Side-chain swaps in a minibinder against a TraR/DksA family protein

The target was a putative bacterial transcriptional regulator of the TraR/DksA family.

Target sequence: MTKEQRQKIKEKIIQDLDAMQKEIDELQDKIKPIAPDCSLGRLTRQEMMQEQQVNEHALHEAQIRVNKLKYAIQKIGKDGYGICAECEEEIIFGRLMLLPESTHCVACISQLNR

Starting binder sequence: GYEALVRRYERTVREARGMDAEDRFDALVDLYMALADFHNENPGENPEEVQRMMDEVIELIIAAGEEIRAQNQ

Predicted starting complex, target first:
């Protein structure tokens, strides 16, 4: 990985971190307590509980990604950044520019998620 | 040690205010990496204080990045 590629990935990490923190703020504003017998206009109580569960899951996933991005900042200048933790092949630059927190190549991540 | 790390943190944040956004971004990223290395290598040495400095530096890096993007409009 070239010095210029590494610099672009640093900038991407910070841009994504900023975007994720803004998303977390928006999700936190959307998450409201739901009373057991509350009925609000266009949505049933069951639909409101389902929507809240979706938002809480999205919040949790965003917080996980923020932590991974912070860890990527720690590692970006070190040997081993951009090497798949499973197969030890280089993770291609295009994947790192999309998901700079990646620790696995596409092939290995597909196998681990099965 | 920890005292030298705190002096580096304070100096870098102070000096970064006089830098343009691109230089400030780079200096603050380097500072973050040094804080993180200390935190990982010395987990029992002022961990809450080191974490607090890391959190602040992240916010400063983000602000510098936003400034860079605004200047390129």
């Amino acid at each position: 990985m070239t010095k210029e590629q590494r610099q672009k990935i640093k900038e991407k990490i910070i841009q994504d971190l900023d975007a994720m923190q803004k998303e977390i703020d928006e999700l936190q504003d959307k998450i409201k307590p739901i009373a057991p017998d509350c009925s609000l206009g266009r949505l049933t109580r069951q639909e409101m509980m389902q929507e809240q569960q979706v938002n809480e899951h999205a919040l949790h996933e965003a917080q996980i990604r923020v932590n991974k991005l912070k860890y990527a900042i720690q590692k970006i200048g070190k040997d081993g950044y951009g090497i798949c933790a499973e197969c030890e092949e280089e993770i291609i630059f295009g994947r790192l520019m999309l998901l700079p927190e990646s620790t696995h190549c596409v092939a290995c991540i597909s196998q681990l998620n099965r | 040690g920890y005292e030298a790390l705190v002096r580096r943190y304070e100096r870098t944040v102070r000096e970064a205010r006089g830098m343009d956004a691109e230089d400030r971004f780079d200096a603050l990223v380097d500072l973050y990496m040094a804080l993180a290395d200390f935190h990982n290598e010395n987990p029992g040495e002022n961990p809450e204080e080191v974490q607090r400095m890391m959190d602040e530096v992240i916010e400063l890096i983000i602000a510098a990045g936003e400034e860079i993007r605004a200047q390129n409009q």

All structures and outcomes described here were computed rather than measured, so they are plausible but unverified predictions.

1. The predicted interaction between the target and the Ile61→Leu candidate benefited greatly. Both side chains, on binder helix 3, rested against target Ile14, and binder Val29 gained a contact with target Lys10. Leucine branches farther from the backbone than isoleucine, which may have let the helices settle more snugly. The swap was carried forward.

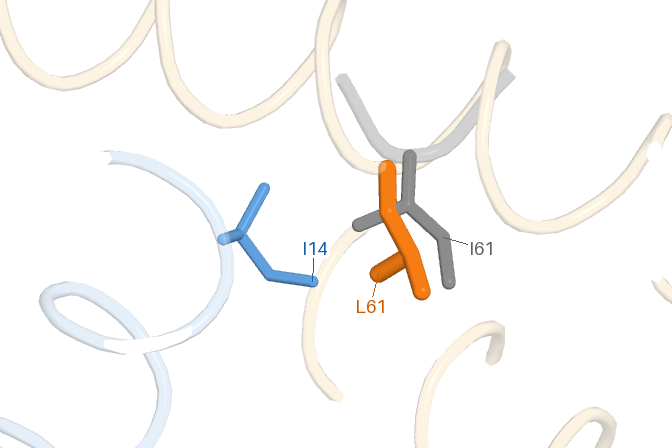
Ile61→Leu beside target Ile14, with the old side chain in gray, the new one in orange and the target residue in blue. These views use one predicted model apiece and draw its polar contacts as dashes; a bond that most other predictions lack is treated as absent in the text.

2. The modelled affinity of the Glu66→Arg candidate, set against the best design so far, came out ahead. The glutamate on helix 3 had put a negative charge beside target Asp18. Arginine lay against that aspartate and formed a salt bridge, while binder Ile58 picked up target Lys70. Turning repulsion into attraction apparently outweighed the nearness of the target's positive Lys22. This swap was also kept.

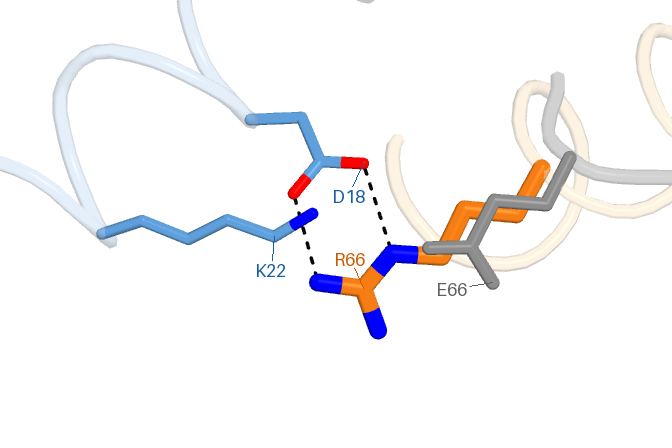
Glu66→Arg with target Asp18 and Lys22.

3. After Tyr32→Leu, the predicted affinity for the target was much lower. From helix 2, leucine still touched target Ile73, as tyrosine had, but binder Asn40 lost its hydrogen bond to target Gln74. The larger aromatic ring may have held this stretch of helix in position. Tyr32 stayed.

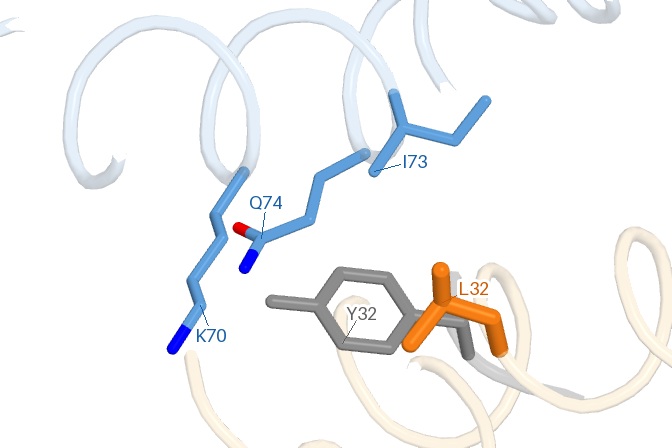
Tyr32→Leu with target Lys70, Ile73 and Gln74.

4. The prediction marked Asp55→Trp as affinity-reducing. The aspartate on helix 3 had only grazed target Lys70, and tryptophan found no lasting partner. Binder Ile58 and Arg66 also lost their packing against target Lys70 and Asp18, respectively. The added bulk seemed to disturb the helix's seating, and the swap was dropped.

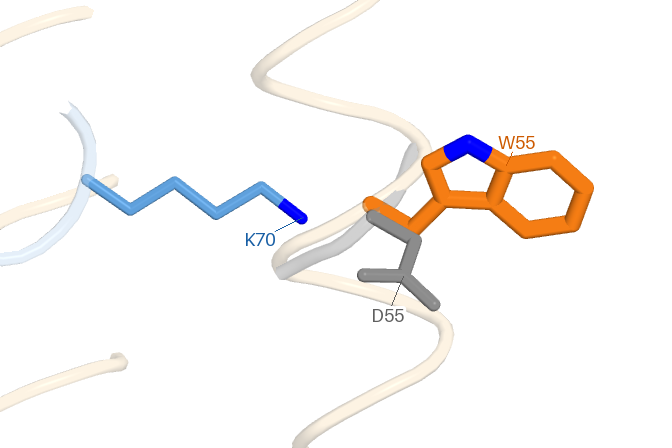
Asp55→Trp near target Lys70.

5. Within the binder, the Ala36→Leu swap decreased the computed affinity for the target. Alanine on helix 2 had sat against target Gln74, whereas leucine met target Gln21 and Lys70, with the binder docked differently. This suggested that the original arrangement had little room for a larger side chain. Alanine was retained.

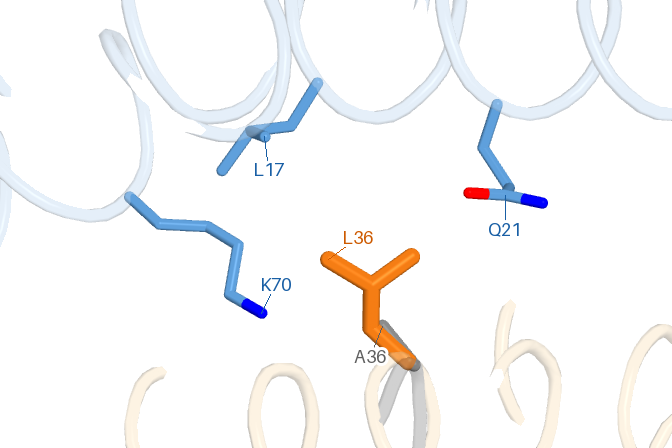
Ala36→Leu with target Leu17, Gln21 and Lys70, the old binder laid onto the new pose.

6. As I read the prediction, Leu61→Val was a loss for binding. Valine still reached target Ile14, and binder Ile62 now did too, but binder Val29, Met33 and Ile58 lost touch with target Lys10, Gly77 and Lys70, respectively. Valine and isoleucine both branch next to the backbone and both trailed leucine, so shape probably mattered as well as hydrophobicity. Leu61 remained.

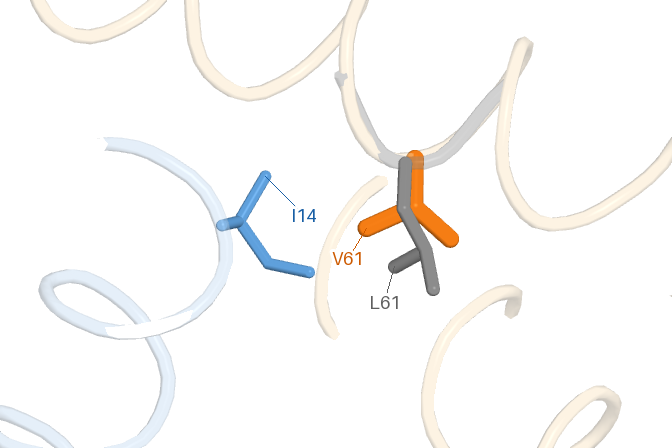
Leu61→Val beside target Ile14.

7. The modelled interaction between the target and the Ala36→Gln candidate suffered. Glutamine preserved the contact with target Gln74, but binder Asn40 no longer hydrogen-bonded to that residue, and binder Arg66 no longer packed against target Asp18. A polar and a nonpolar replacement had now both fallen behind, pointing to size as the likely problem. The swap was not kept.

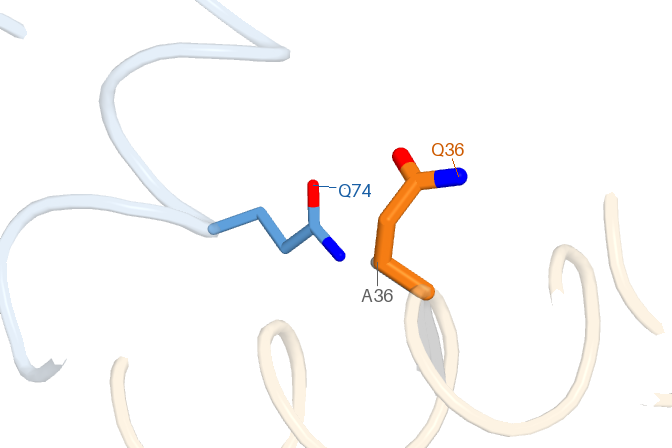
Ala36→Gln beside target Gln74.

8. With Asp26→Leu and Ala36→Asn together, the expected affinity came out far behind that of the best design so far. These helix 2 positions had supplied a hydrogen bond to target Gln7 and packing against target Gln74. The new candidate could not be placed reliably on the target, so its contacts offered no explanation, and neither swap could be blamed alone. Both were discarded.

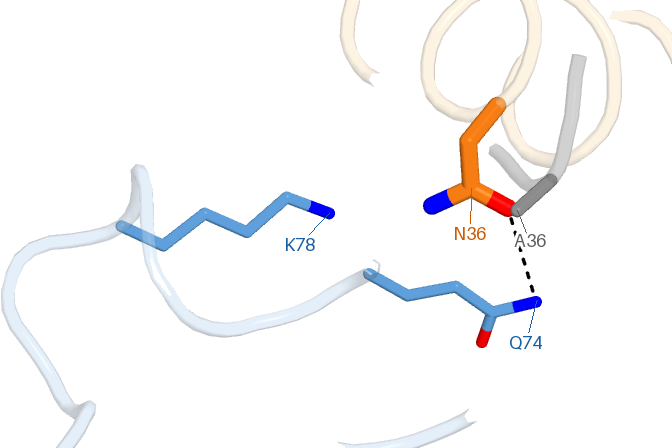
Ala36→Asn with target Gln74 and Lys78.

9. After Phe25→Trp and Asp26→Ala, both on helix 2, the computed affinity was much lower. Tryptophan covered target Lys10, Glu11 and Ile14, as phenylalanine had. Alanine gave up the hydrogen bond to target Gln7, and binder Met33 lost contact with target Gly77. The bigger ring may have fitted poorly, but the two effects could not be separated. Neither swap was kept.

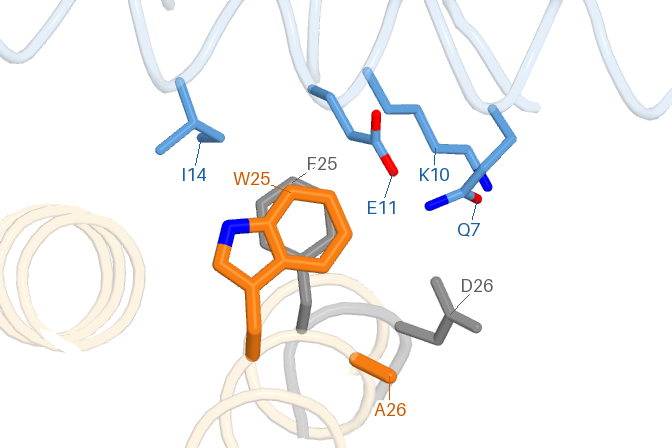
Phe25→Trp and Asp26→Ala with target Gln7, Lys10, Glu11 and Ile14.

10. Phe25→Tyr was predicted to be strongly affinity-reducing. Tyrosine still lay against target Lys10 and Ile14 and made hydrogen bonds to the backbone of target Lys10 and Glu11, but the packing against Glu11 disappeared. Burying a hydroxyl means stripping away its water, and the new bonds perhaps did not repay that cost in a site that suited a plain ring. Phe25 stayed.

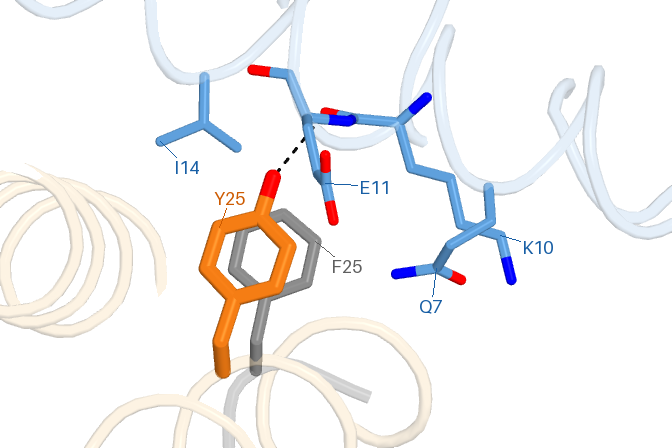
Phe25→Tyr with target Gln7, Lys10, Glu11 and Ile14.

11. On binder helix 3, Arg69→Leu decreased the predicted affinity. Arginine had leaned on target Gln15 and formed a salt bridge with target Asp18, and leucine kept only the Gln15 contact. The missing bridge was not necessarily the cause, since a nonpolar side chain may simply have been ill suited to these polar neighbours. Arginine was retained.

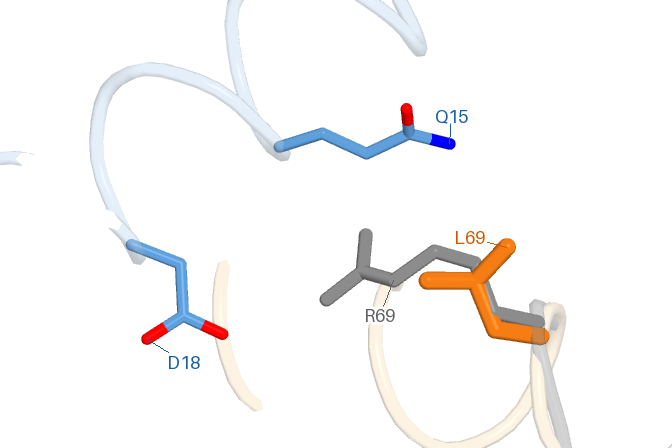
Arg69→Leu with target Gln15 and Asp18.

12. I took the pairing of Met33→Asp and Arg66→Glu to be a large loss for predicted binding. On helix 2, position 33 traded packing against target Gln74 and Gly77 for a salt bridge with target Lys78. Position 66 exchanged its bridge to target Asp18 for a like-charge encounter, and binder Val29, Asn40 and Ile58 lost contacts too. Undoing the second candidate's gain probably contributed, while the aspartate's share was unknown. Both swaps were dropped.

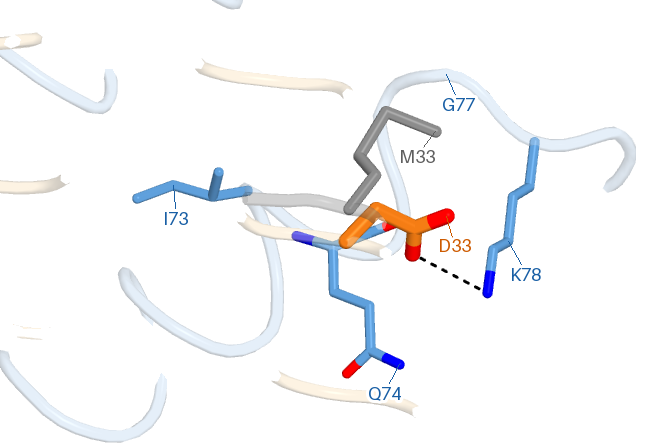
Met33→Asp with target Ile73, Gln74, Gly77 and Lys78.

13. The computed interaction between the target and the Arg66→Trp candidate suffered badly. Tryptophan offered target Asp18 a hydrogen bond in place of a salt bridge, and binder Arg69 lost its own bridge to that residue. Binder Ile58 left target Lys70, although binder Ile62 gained target Ile14. A bulky neutral donor seemed a poor substitute for positive charge here, and Arg66 remained.

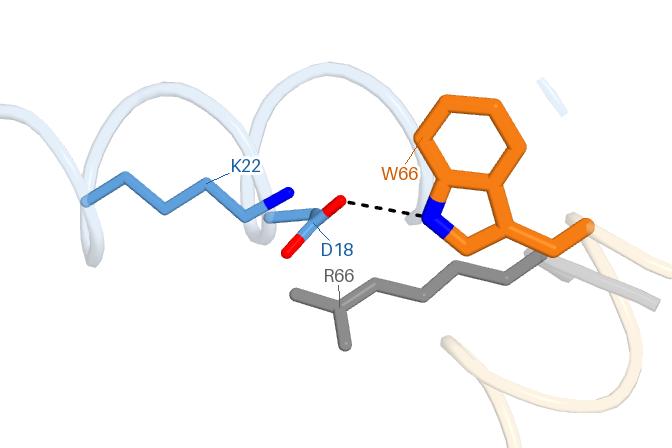
Arg66→Trp with target Asp18 and Lys22.

14. The predicted affinity of the candidate carrying Met33→Glu and Asn40→Glu, set against the best design so far, came out ahead. Glu33 gave up methionine's contacts with target Gln74 and Gly77 to lie along target Lys78 and form a salt bridge with it. Glu40 preserved the hydrogen bond to target Gln74 and added a bridge to target Lys75. Acids on helix 2 plausibly complemented this basic patch, though neither swap was tested alone. Both were carried forward.

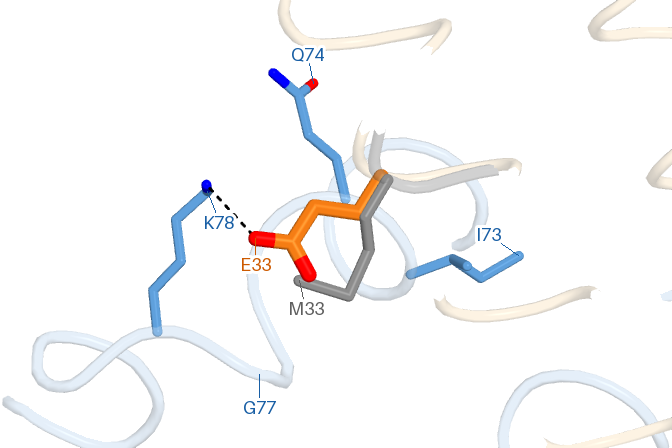
Met33→Glu with target Ile73, Gln74, Gly77 and Lys78.

15. After Asp30→Glu, the modelled affinity was about the same. Neither side chain at this helix 2 position made a persistent contact with the target, so lengthening it while keeping its charge presumably changed little. The swap was not adopted.

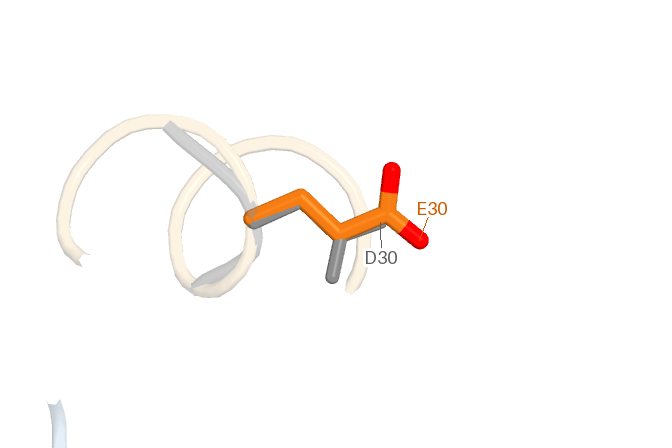
Asp30→Glu, with no target residue close enough to be drawn.

16. The prediction marked Arg69→Asn as roughly affinity-neutral. Asparagine lost the salt bridge to target Asp18 and replaced the packing against target Gln15 with a hydrogen bond. The bridge from this position therefore looked dispensable when the replacement was polar. The best design so far kept arginine.

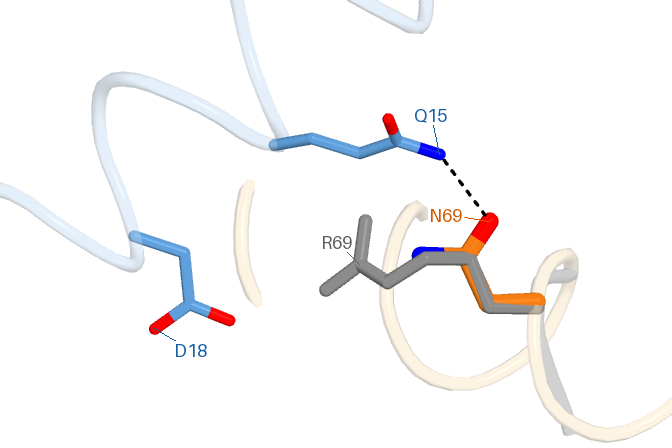
Arg69→Asn with target Gln15 and Asp18.

17. Within the binder, Arg69→Gln did not appreciably alter the expected affinity. Glutamine rested on target Gln15 without bridging to target Asp18, just as leucine had, so the contacts alone did not explain their different outcomes. Polarity was a plausible reason, although leucine had been tried before Glu33 and Glu40 were present. Arg69 again stayed.

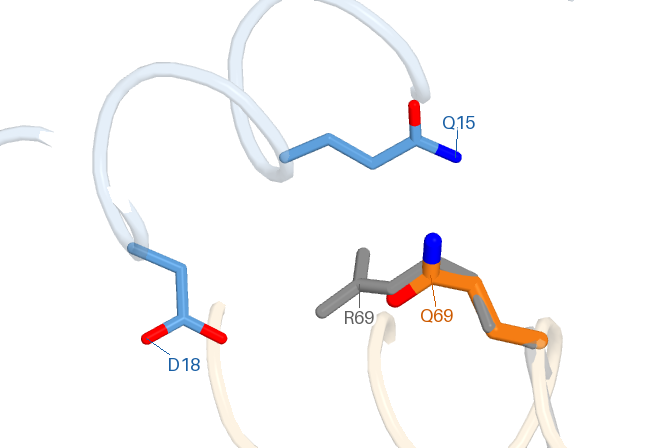
Arg69→Gln with target Gln15 and Asp18.

18. The way I saw it, Asp26→Leu was close to a non-event for predicted binding. Leucine lost the hydrogen bond to target Gln7 and only brushed target Gln7 and Lys10, so that bond seemed to matter little. This cast suspicion on Ala36→Asn and Phe25→Trp in the eighth and ninth candidates, although those were built on an earlier design and the ninth had alanine at position 26. The swap was not kept.

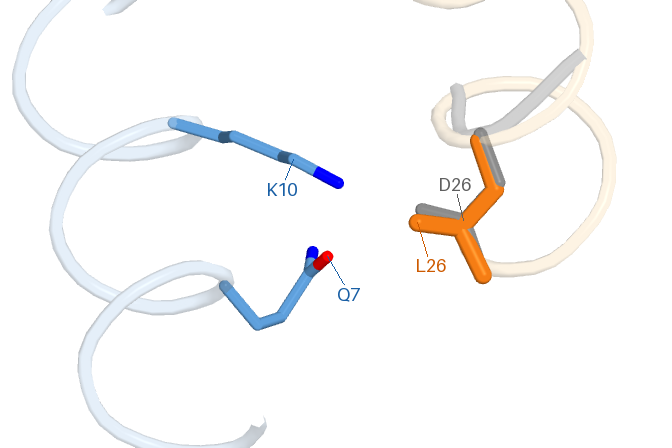
Asp26→Leu with target Gln7 and Lys10.

The best design overall was the fourteenth candidate, which combined Ile61→Leu, Glu66→Arg, Met33→Glu and Asn40→Glu. It was predicted to bind far better than the starting design, and its interface was modelled with confidence.

Final binder sequence: GYEALVRRYERTVREARGMDAEDRFDALVDLYEALADFHEENPGENPEEVQRMMDEVIELLIAAGREIRAQNQ

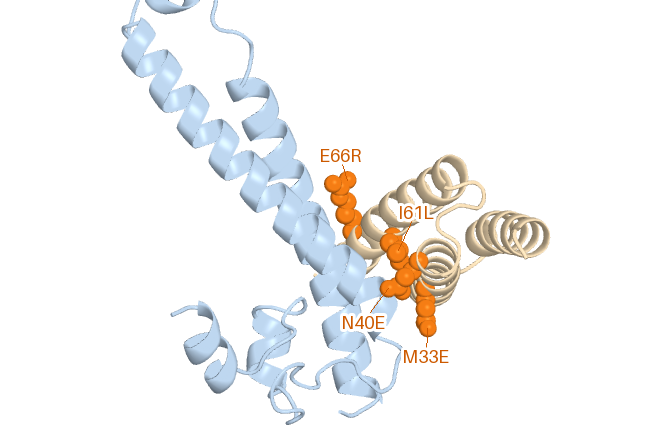
The whole final complex, with the target in pale blue, the binder in pale orange and the side chains that differ from the start as orange spheres.

Taken together, the predictions favored closely fitted nonpolar side chains at the heart of the interface. Binder Phe25 and Leu61 shared target Ile14, with a plain aromatic ring preferred at 25 and leucine preferred to isoleucine or valine at 61. Binder Tyr32 laid its ring against target Lys70 and Ile73, and the small Ala36 suited the space beside target Gln74. Binder Val29 and Ile58, never varied, added packing against target Lys10 and Lys70.

Around that core, the predictions favored complementary charges: binder Arg66 facing target Asp18, and binder Glu33, Asp37 and Glu40 facing the patch formed by target Gln74, Lys75 and Lys78. Binder position 69 accepted each polar side chain tried, and positions 26 and 30 tolerated their single swaps. The changes to avoid, by these predictions, were a hydroxyl and probably a larger ring at 25, leucine at 32 or 69, added bulk at 36 or 55, and an acid or a bulky neutral residue at 66.